What a nanobody needs to fit a DUF6968 protein

A lone tyrosine sits in a loop on our target, a DUF6968 domain-containing protein from Oxalobacteraceae. Nearby are a short strand and a helical face that mixes greasy leucines with arginines, glutamines and histidines. We start with a 116-residue nanobody modelled against this surface.

Target sequence: MKIENPTIIATEEIIWLREDGDEILIQANVGKPYEQVGAWACPAALIGVDGRYPDIVGGSSMQALHLAIRLIRQRLEHLIDAGEVLLYRNDRNCRWDLDSLNTSFGLG

Starting nanobody: QVQLQESGGGLVQAGGSLRLSCAASGNDIEGMLVGWYRQAPGKEREFVAGIFDDLEFYADSVKGRFTISRDNAKNTVYLQMNSLKPEDTAVYYCAAFDFTIMQDYWGQGTQVTVSS

Predicted structure:
């Protein structure tokens, strides 16, 4: 259940520092919500980690958008909890943690 | 590989209830995004409900009437369907999305028929 060529409306870029010193650019993308039969769907992706998710469904465009953002936040939280090192793209001395996830993606 | 088996469909009168089960084998579905979809004859397949961790997703047409849940010990996801309407008549499919390999798995479906 994925709309073709979604319009990306928001992106967060994150540096995933691997154990061998390699850096992977993560792009957390949210697309424009669109109407389905009896629902709304929101494209979501975590490029560099999971790729594109099935479009996230809610009862309204606002709810679909909110749930898409929550799914992304939760997947990033799973990475942090697993010990992965996620850095700010513009400051490699700053790590993403639960506080920065809350600031950028909302409370979990 | 993951295999999904739906069960619990059948014939029920309007206002009644059914509980669908999606039993998984081959790998744990904990940590996957699991969803229920339905397709009535001549119509497009539509999303019904989904679950990931503690996040629950519902189509507007079933919100308040259907509840999705997960039992990790039984490797099973449930769809409790209450206050059923004839419009809920469809084949119901379970699908699971595995984030680690970016792959979908689909069940064969179970028929739900709601009579007046």
């Amino acid at each position: 259940m994925k709309i073709e060529n979604p319009t990306i409306i928001a992106t967060e870029e994150i540096i995933w520092l691997r154990e061998d010193g390699d850096e992977i650019l993560i792009q957390a993308n949210v697309g424009k919500p669109y109407e389905q039969v009896g629902a709304w769907a929101c494209p979501a992706a975590l490029i560099g980690v999971d790729g594109r998710y099935p479009d996230i469904v809610g009862g309204s465009s606002m709810q679909a958008l909110h749930l898409a953002i929550r799914l992304i936040r939760q997947r990033l939280e799973h990475l942090i909890d697993a010990g992965e090192v996620l850095l700010y793209r513009n400051d490699r001395n700053c790590r993403w943690d639960l506080d920065s996830l809350n600031t950028s993606f909302g409370l979990g | 590989q993951v295999q999904l088996q739906e069960s619990g469909g059948g014939l029920v009168q309007a206002g009644g209830s059914l509980r669908l089960s999606c039993a998984a084998s081959g790998n744990d579905i904990e940590g996957m995004l699991v969803g229920w979809y339905r397709q009535a004859p001549g119509k497009e397949r539509e999303f019904v409900a989904g679950i990931f961790d503690d996040l629950e997703f519902y189509a507007d047409s079933v919100k308040g009437r259907f509840t999705i849940s997960r039992d990790n010990a039984k490797n099973t996801v449930y769809l409790q369907m209450n206050s059923l309407k004839p419009e809920d008549t469809a084949v119901y499919y379970c699908a699971a999305f595995d984030f680690t390999i970016m792959q979908d798995y689909w069940g064969q479906g179970t028929q739900v028929t709601v009579s007046s």

Every structure and binding effect here is computed, and none is measured. Residues are numbered sequentially along each chain, without an antibody numbering scheme.

In the starting model, the nanobody's CDR2 loop lies against the target's helical face, while CDR3 reaches that tyrosine, Tyr53, and its neighbours. Each mutant is built on the best design so far, the baseline, and compared with it. Mutations are always in the nanobody.

1. Phe52→Gln scores far below the baseline for predicted binding. The original CDR2 ring rests against the target's Leu71, Gln74, Arg75 and His78, and the mutant has no reliable placement. Glutamine is polar and flexible, so it probably cannot replace the broad, greasy surface that covers this stretch of helix.

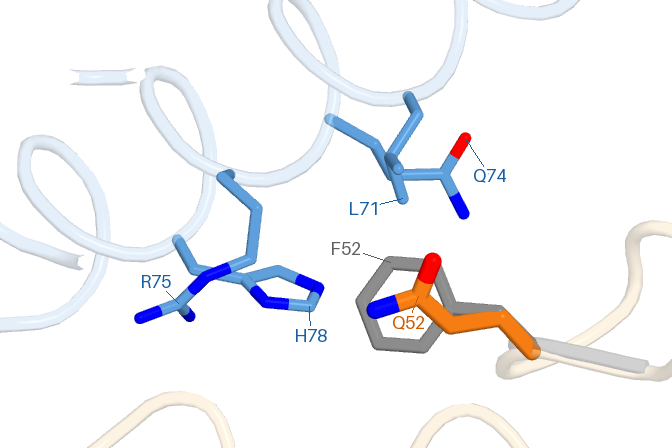
Phe52→Gln overlaid on the baseline pose near the target's Leu71, Gln74, Arg75 and His78, with the old side chain in gray, the new in orange and target residues in blue. Only one of the repeated predictions is pictured each time, with dashes for its possible hydrogen bonds; the discussion ignores those that don't recur across predictions.

2. With Leu55→Ile and Met102→Val, computed affinity improves greatly, making this the new baseline. In CDR2, Leu55 touches the target's Arg70, Leu71 and Gln74, whereas isoleucine keeps only Arg70. In CDR3, valine keeps methionine's contact with target Asp50 but lets go of Gly51. Meanwhile, the nanobody's Asp54 gains a salt bridge to Arg70, and its Phe97 reaches Tyr53. The compact, branched side chains may let their neighbours settle better, though neither mutation can be credited alone.

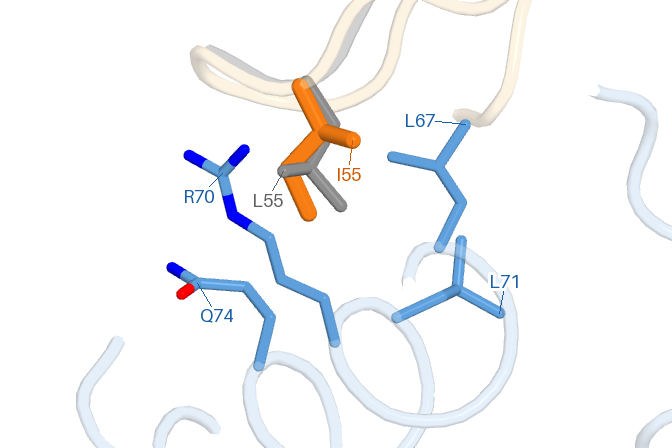
Leu55→Ile beside the target's Leu67, Arg70, Leu71 and Gln74.

3. Phe57→Tyr is predicted to be strongly unfavorable. This CDR2 phenylalanine lies against the target's Ile56 and Leu67, between strand and helix. Tyrosine adds only a hydroxyl, yet the model can no longer place the nanobody with confidence. That extra polar tip may be hard to accommodate among such greasy neighbours.

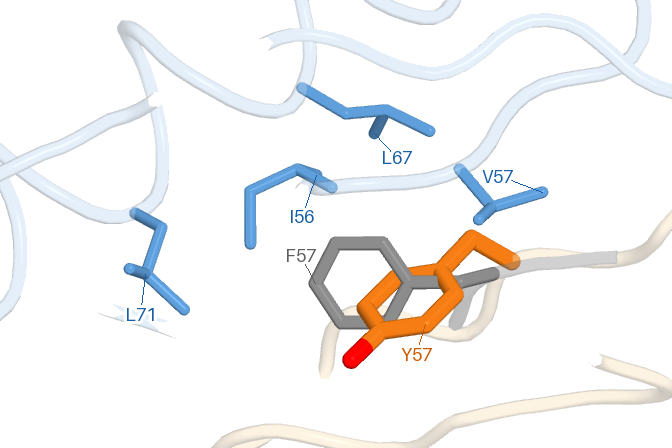
Phe57→Tyr overlaid on the baseline pose, with the target's Ile56, Val57, Leu67 and Leu71.

4. The nanobody with Glu56→Ala and Tyr58→Phe is expected to underperform the baseline badly. Both CDR2 residues are peripheral: Glu56 grazes target Leu67, and Tyr58 brushes the target's Val57, Gly58 and Gly59. Removing the charge and the hydroxyl leaves no dependable pose, a loss these light contacts do not explain.

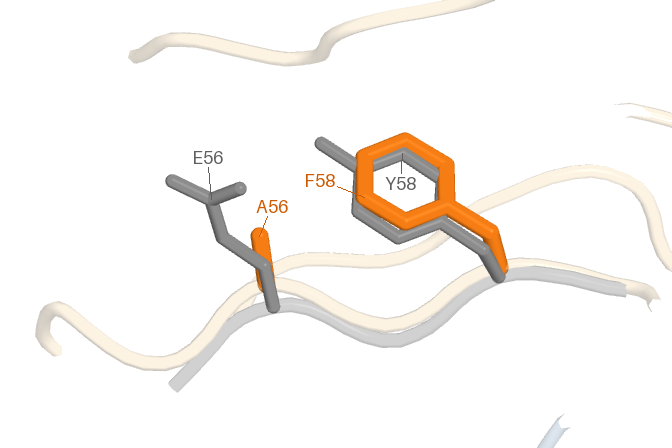
Glu56→Ala and Tyr58→Phe overlaid on the baseline pose, with no target residue close enough to draw.

5. For Ile55→Gln, Glu56→Met and Phe99→Arg, the prediction is much weaker binding. The mutant finds no convincing pose. It gives up the isoleucine against target Arg70, the glutamate near Leu67, and the CDR3 ring against Asp50, Tyr53 and Arg75. Placing a positive charge near the target's Arg75 could be costly, but any of the three mutations might be responsible.

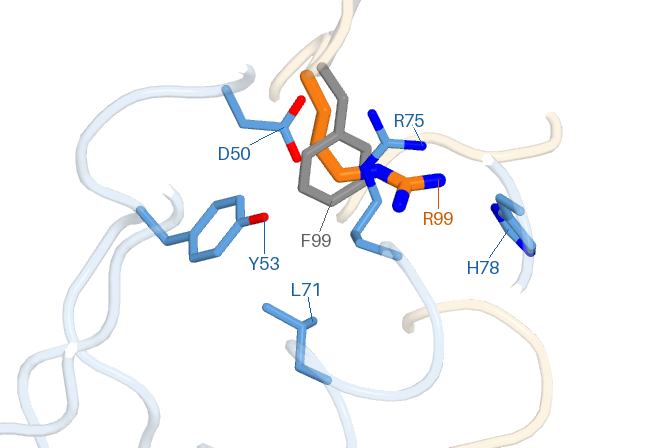
Phe99→Arg overlaid on the baseline pose, with the target's Asp50, Tyr53, Leu71, Arg75 and His78.

6. Modelling puts Glu56→Thr with Thr100→Leu well below the baseline, by a large margin. Threonine skims target Leu67 just as glutamate does, and position 100 in CDR3 has no lasting target contact in either form. The nanobody's Phe97 does lose touch with target Pro54, but little at the mutated positions accounts for the drop.

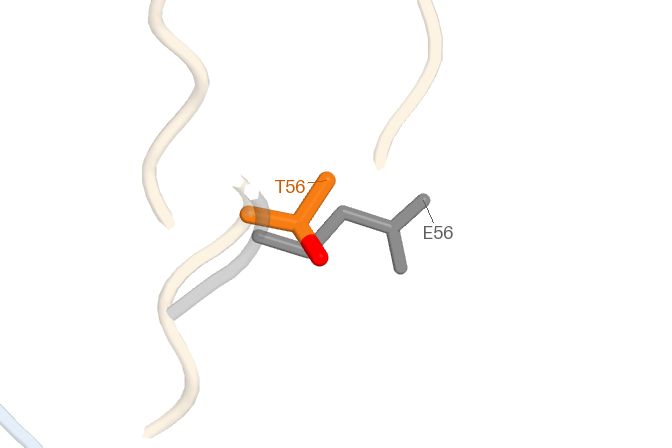
Glu56→Thr, with no target residue close enough to draw.

7. Combining Ile55→Gly, Phe57→Asn and Phe99→Ile makes computed affinity decline sharply. The original side chains cover the target's Arg70, its Ile56 and Leu67, and the patch around Tyr53, respectively. The mutant cannot be placed reliably. Stripping so much hydrophobic surface from CDR2 is a plausible cause, and we learn little about isoleucine at 99 by itself.

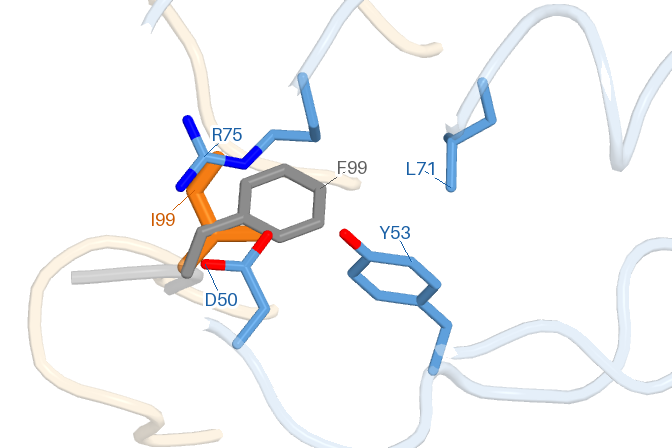
Phe99→Ile overlaid on the baseline pose, with the target's Asp50, Tyr53, Leu71 and Arg75.

8. Phe57→Ser comes out as highly unfavorable in the prediction. Serine hydrogen-bonds to the backbone of target Val57 but gives up the ring's packing against Ile56 and Leu67. The nanobody's Asp60 also loses target Gly59, and its Ser61 loses a backbone hydrogen bond to Gly38. In this pose, the new bond appears to be poor compensation.

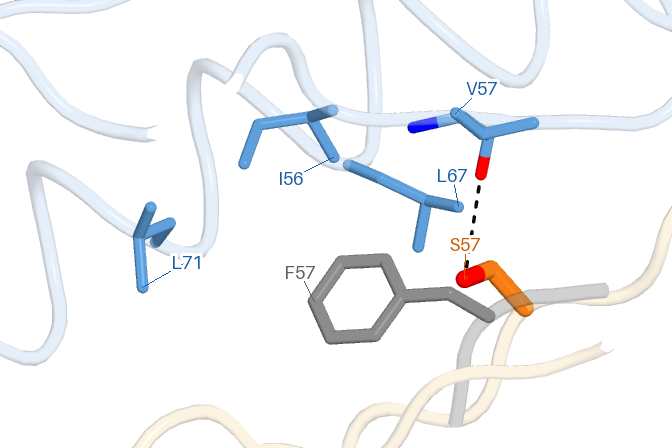
Phe57→Ser with the target's Ile56, Val57, Leu67 and Leu71.

9. The nanobody carrying Ile55→Leu and Phe99→His is predicted to fall far short of the baseline. Locally it looks reasonable: leucine regains the target's Leu71 and Gln74, while histidine keeps Asp50 and Tyr53 and hydrogen-bonds to Arg75. Elsewhere, however, the nanobody loses the Asp54 salt bridge to Arg70, the Ser61 bond to Gly38 and the Val102 contact with Asp50. Those losses may outweigh the local gains.

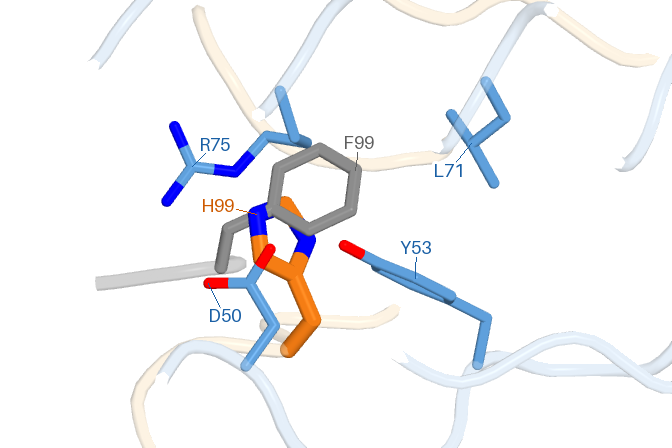
Phe99→His with the target's Asp50, Tyr53, Leu71 and Arg75.

10. For Phe99→Val, the computed verdict is improved binding, and this becomes the baseline. Valine leaves target Asp50, keeps Tyr53 and Arg75, and adds Leu71 and Gln74. The whole pose shifts. The nanobody's Phe52 trades Arg75 and His78 for Leu67 and Arg70, its Gly31 gains a backbone hydrogen bond to Gln74, and its Leu33 leaves Pro54. The smaller hydrophobic side chain seems to let CDR3 nestle between the tyrosine loop and the helix.

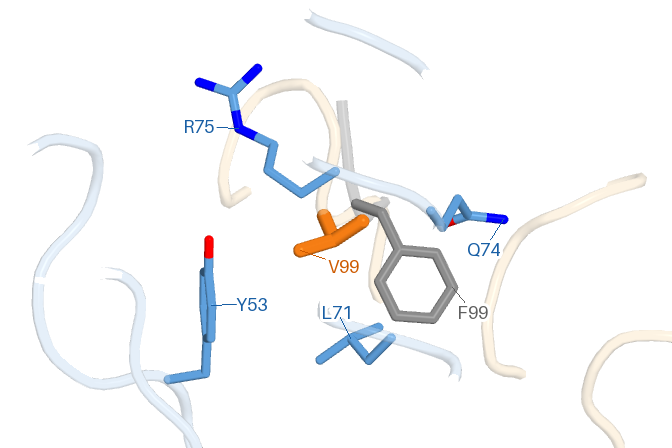
Phe99→Val with the target's Tyr53, Leu71, Gln74 and Arg75, the earlier nanobody overlaid on the mutant's pose.

11. Phe57→Ser, tried on this baseline, scores about level for predicted binding and is not kept. The ring now lies against the target's Val57, Gly58, Gln63 and Leu67. Serine retains Gly58 and hydrogen-bonds to Gln63. The nanobody's Leu33 picks up target Ile56, while its Gly31 and Val99 lose Gln74. The mutation that is so costly in mutant 8 is tolerated here, probably because the shifted pose offers serine a different partner.

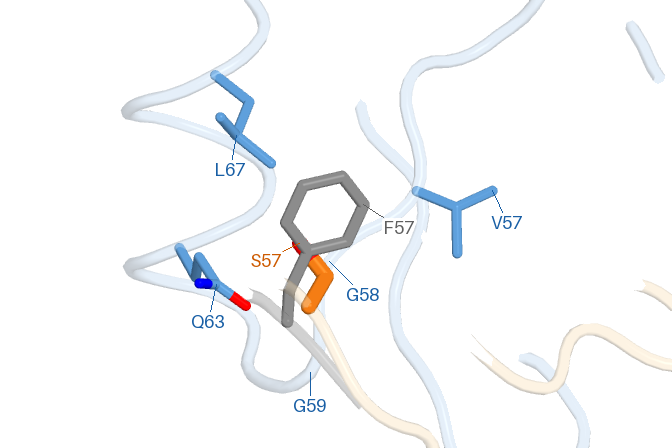
Phe57→Ser with the target's Val57, Gly58, Gly59, Gln63 and Leu67.

12. With Glu56→Thr alone, modelled affinity drops steeply. In the current pose, Glu56 makes a backbone hydrogen bond to target Gln63, which threonine merely grazes. Since the bond comes from the backbone, the side chain may act indirectly by shaping CDR2. That could also fit mutant 6, where threonine appears in a weaker design before this bond exists.

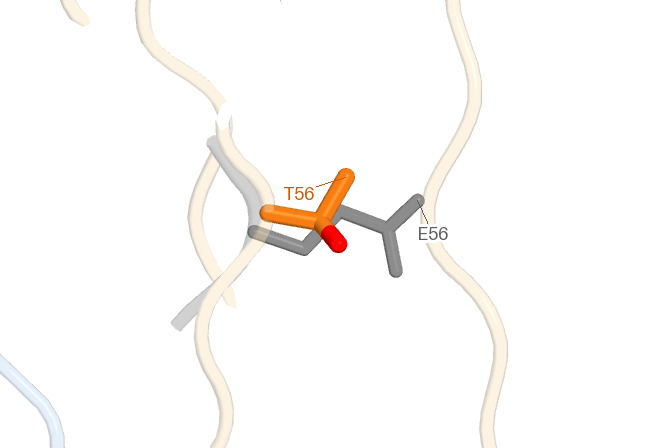
Glu56→Thr, with no target residue near enough to show.

13. Ile55→Thr, Phe97→Tyr and Thr100→Ile together are predicted to be very unfavorable. In the baseline, Ile55 sits against the target's Leu67 and Arg70, and Phe97 against Tyr53, Pro54 and Leu71. Thr100 touches His78 and bonds to Arg75 through its backbone. The mutant has no trustworthy pose. Adding hydroxyls at two hydrophobic contacts may be the problem, but the effects cannot be separated.

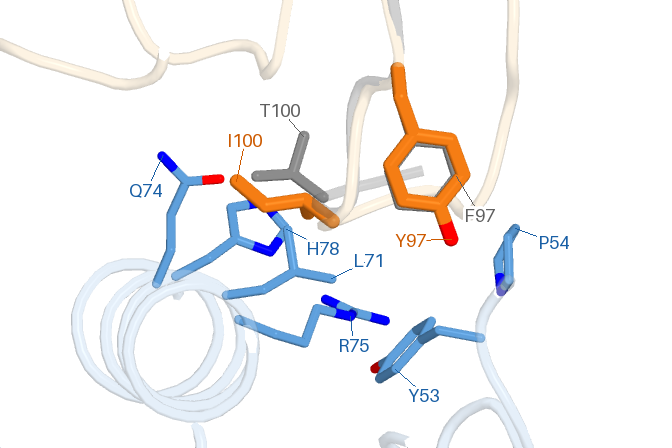
Phe97→Tyr and Thr100→Ile overlaid on the baseline pose, with the target's Tyr53, Pro54, Leu71, Gln74, Arg75 and His78.

14. The Phe57→Val nanobody is expected to bind less well than the baseline. Valine keeps the target's Val57 and Gly58 but loses Gln63 and Leu67. The nanobody's Phe52 also loses Leu67, and its Val99 loses Gln74. Valine seems to offer neither phenylalanine's reach nor serine's hydrogen bond.

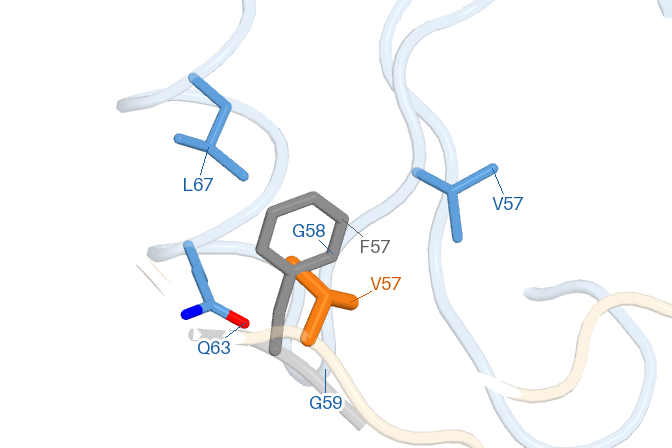
Phe57→Val with the target's Val57, Gly58, Gly59, Gln63 and Leu67.

15. For Phe57→Ser, Thr100→Leu and Asp104→Glu, the prediction is stronger binding, and all three are carried forward. Serine again touches target Gly58 and bonds to Gln63, and the nanobody's Leu33 again gains Ile56. Leu100 rests on target His78 without threonine's backbone bond to Arg75. In CDR3, Glu104 just reaches target Pro54, where aspartate has no stable contact. Because serine alone is neutral on this baseline, the gain probably involves one or both CDR3 mutations.

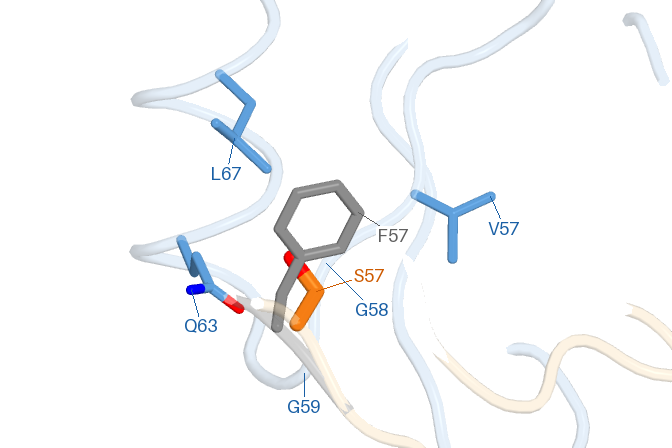
Phe57→Ser alongside the target's Val57, Gly58, Gly59, Gln63 and Leu67.

16. Ile55→Leu with Phe97→Ser lands far below the baseline in predicted binding, and its placement is uncertain. Leucine reshapes the side chain facing the target's Leu67 and Arg70, while serine removes the ring that spans Tyr53, Pro54 and Leu71. Losing the ring is the more drastic chemical change, though it is not tested alone.

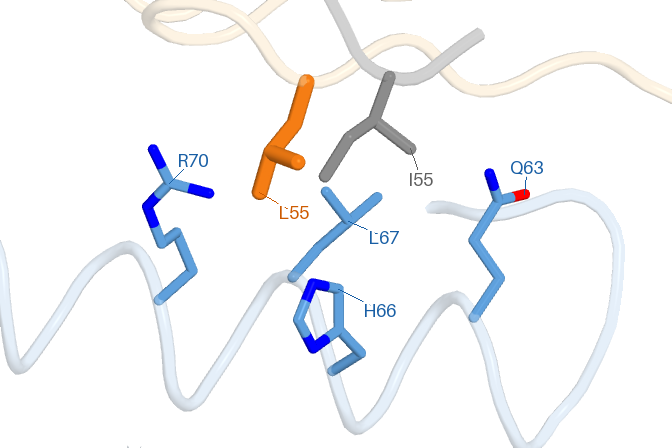
Ile55→Leu overlaid on the baseline pose, with the target's Gln63, His66, Leu67 and Arg70.

17. With Ile55→Leu and Phe97→Tyr, computed affinity again falls a long way. Tyrosine keeps phenylalanine's partners, leucine adds target His66 to Leu67 and Arg70, and the nanobody's Ser57 now packs against Gln63. However, its Asp53 loses packing against target Arg70, and its Val102 loses Tyr53. As in mutant 9, a longer reach at position 55 coincides with lost contacts nearby, although the second mutation clouds the cause.

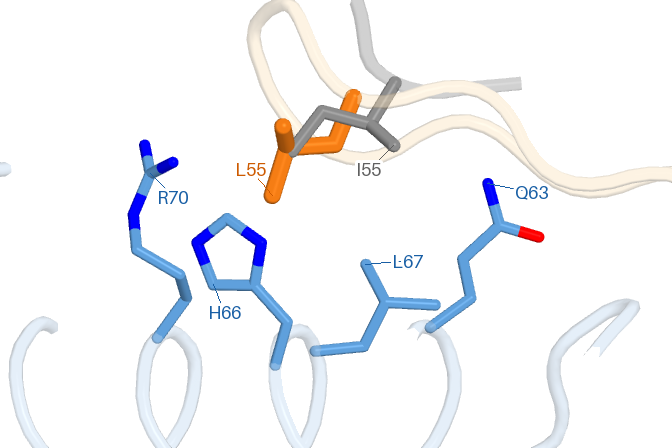
Ile55→Leu with the target's Gln63, His66, Leu67 and Arg70.

The best design overall is mutant 15, carrying Leu55→Ile, Phe57→Ser, Phe99→Val, Thr100→Leu, Met102→Val and Asp104→Glu. It is predicted to bind far better than the starting nanobody, and its interface is modelled with confidence.

Final nanobody: QVQLQESGGGLVQAGGSLRLSCAASGNDIEGMLVGWYRQAPGKEREFVAGIFDDIESYADSVKGRFTISRDNAKNTVYLQMNSLKPEDTAVYYCAAFDVLIVQEYWGQGTQVTVSS

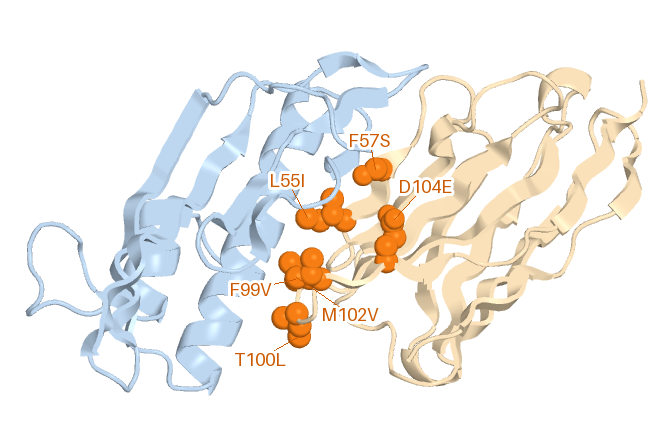
The final complex, with the target in pale blue, the nanobody in pale orange and side chains that differ from the start as orange spheres.

So what does this target want? The predictions favor hydrophobic cover over its Leu67, Leu71 and Tyr53. The nanobody supplies this with aromatic rings at Phe52 and Phe97 and compact, branched side chains at Ile55, Val99 and Val102, while Leu100 meets target His78. Of these, only positions 52 and 99 are tested singly.

Polar contacts surround that core. The nanobody's Asp53 forms a salt bridge with target Arg70, and its Glu56 backbone and Ser57 bond to Gln63. Backbone bonds from its Gly31 to Gln74 and from its Asp60 to Gly38 hold the edges, and framework Phe47 covers the target's Ala39 and Val57.

The predictions argue against glutamine at nanobody position 52 and threonine at 56, and every mutant that replaces Ile55, Glu56 or Phe97 fares much worse, though mostly alongside other mutations. Position 57 depends on the pose. Tyrosine is poor in the earlier pose and valine in the later one, while serine is favored only in the arrangement that lets it reach the target's Gln63.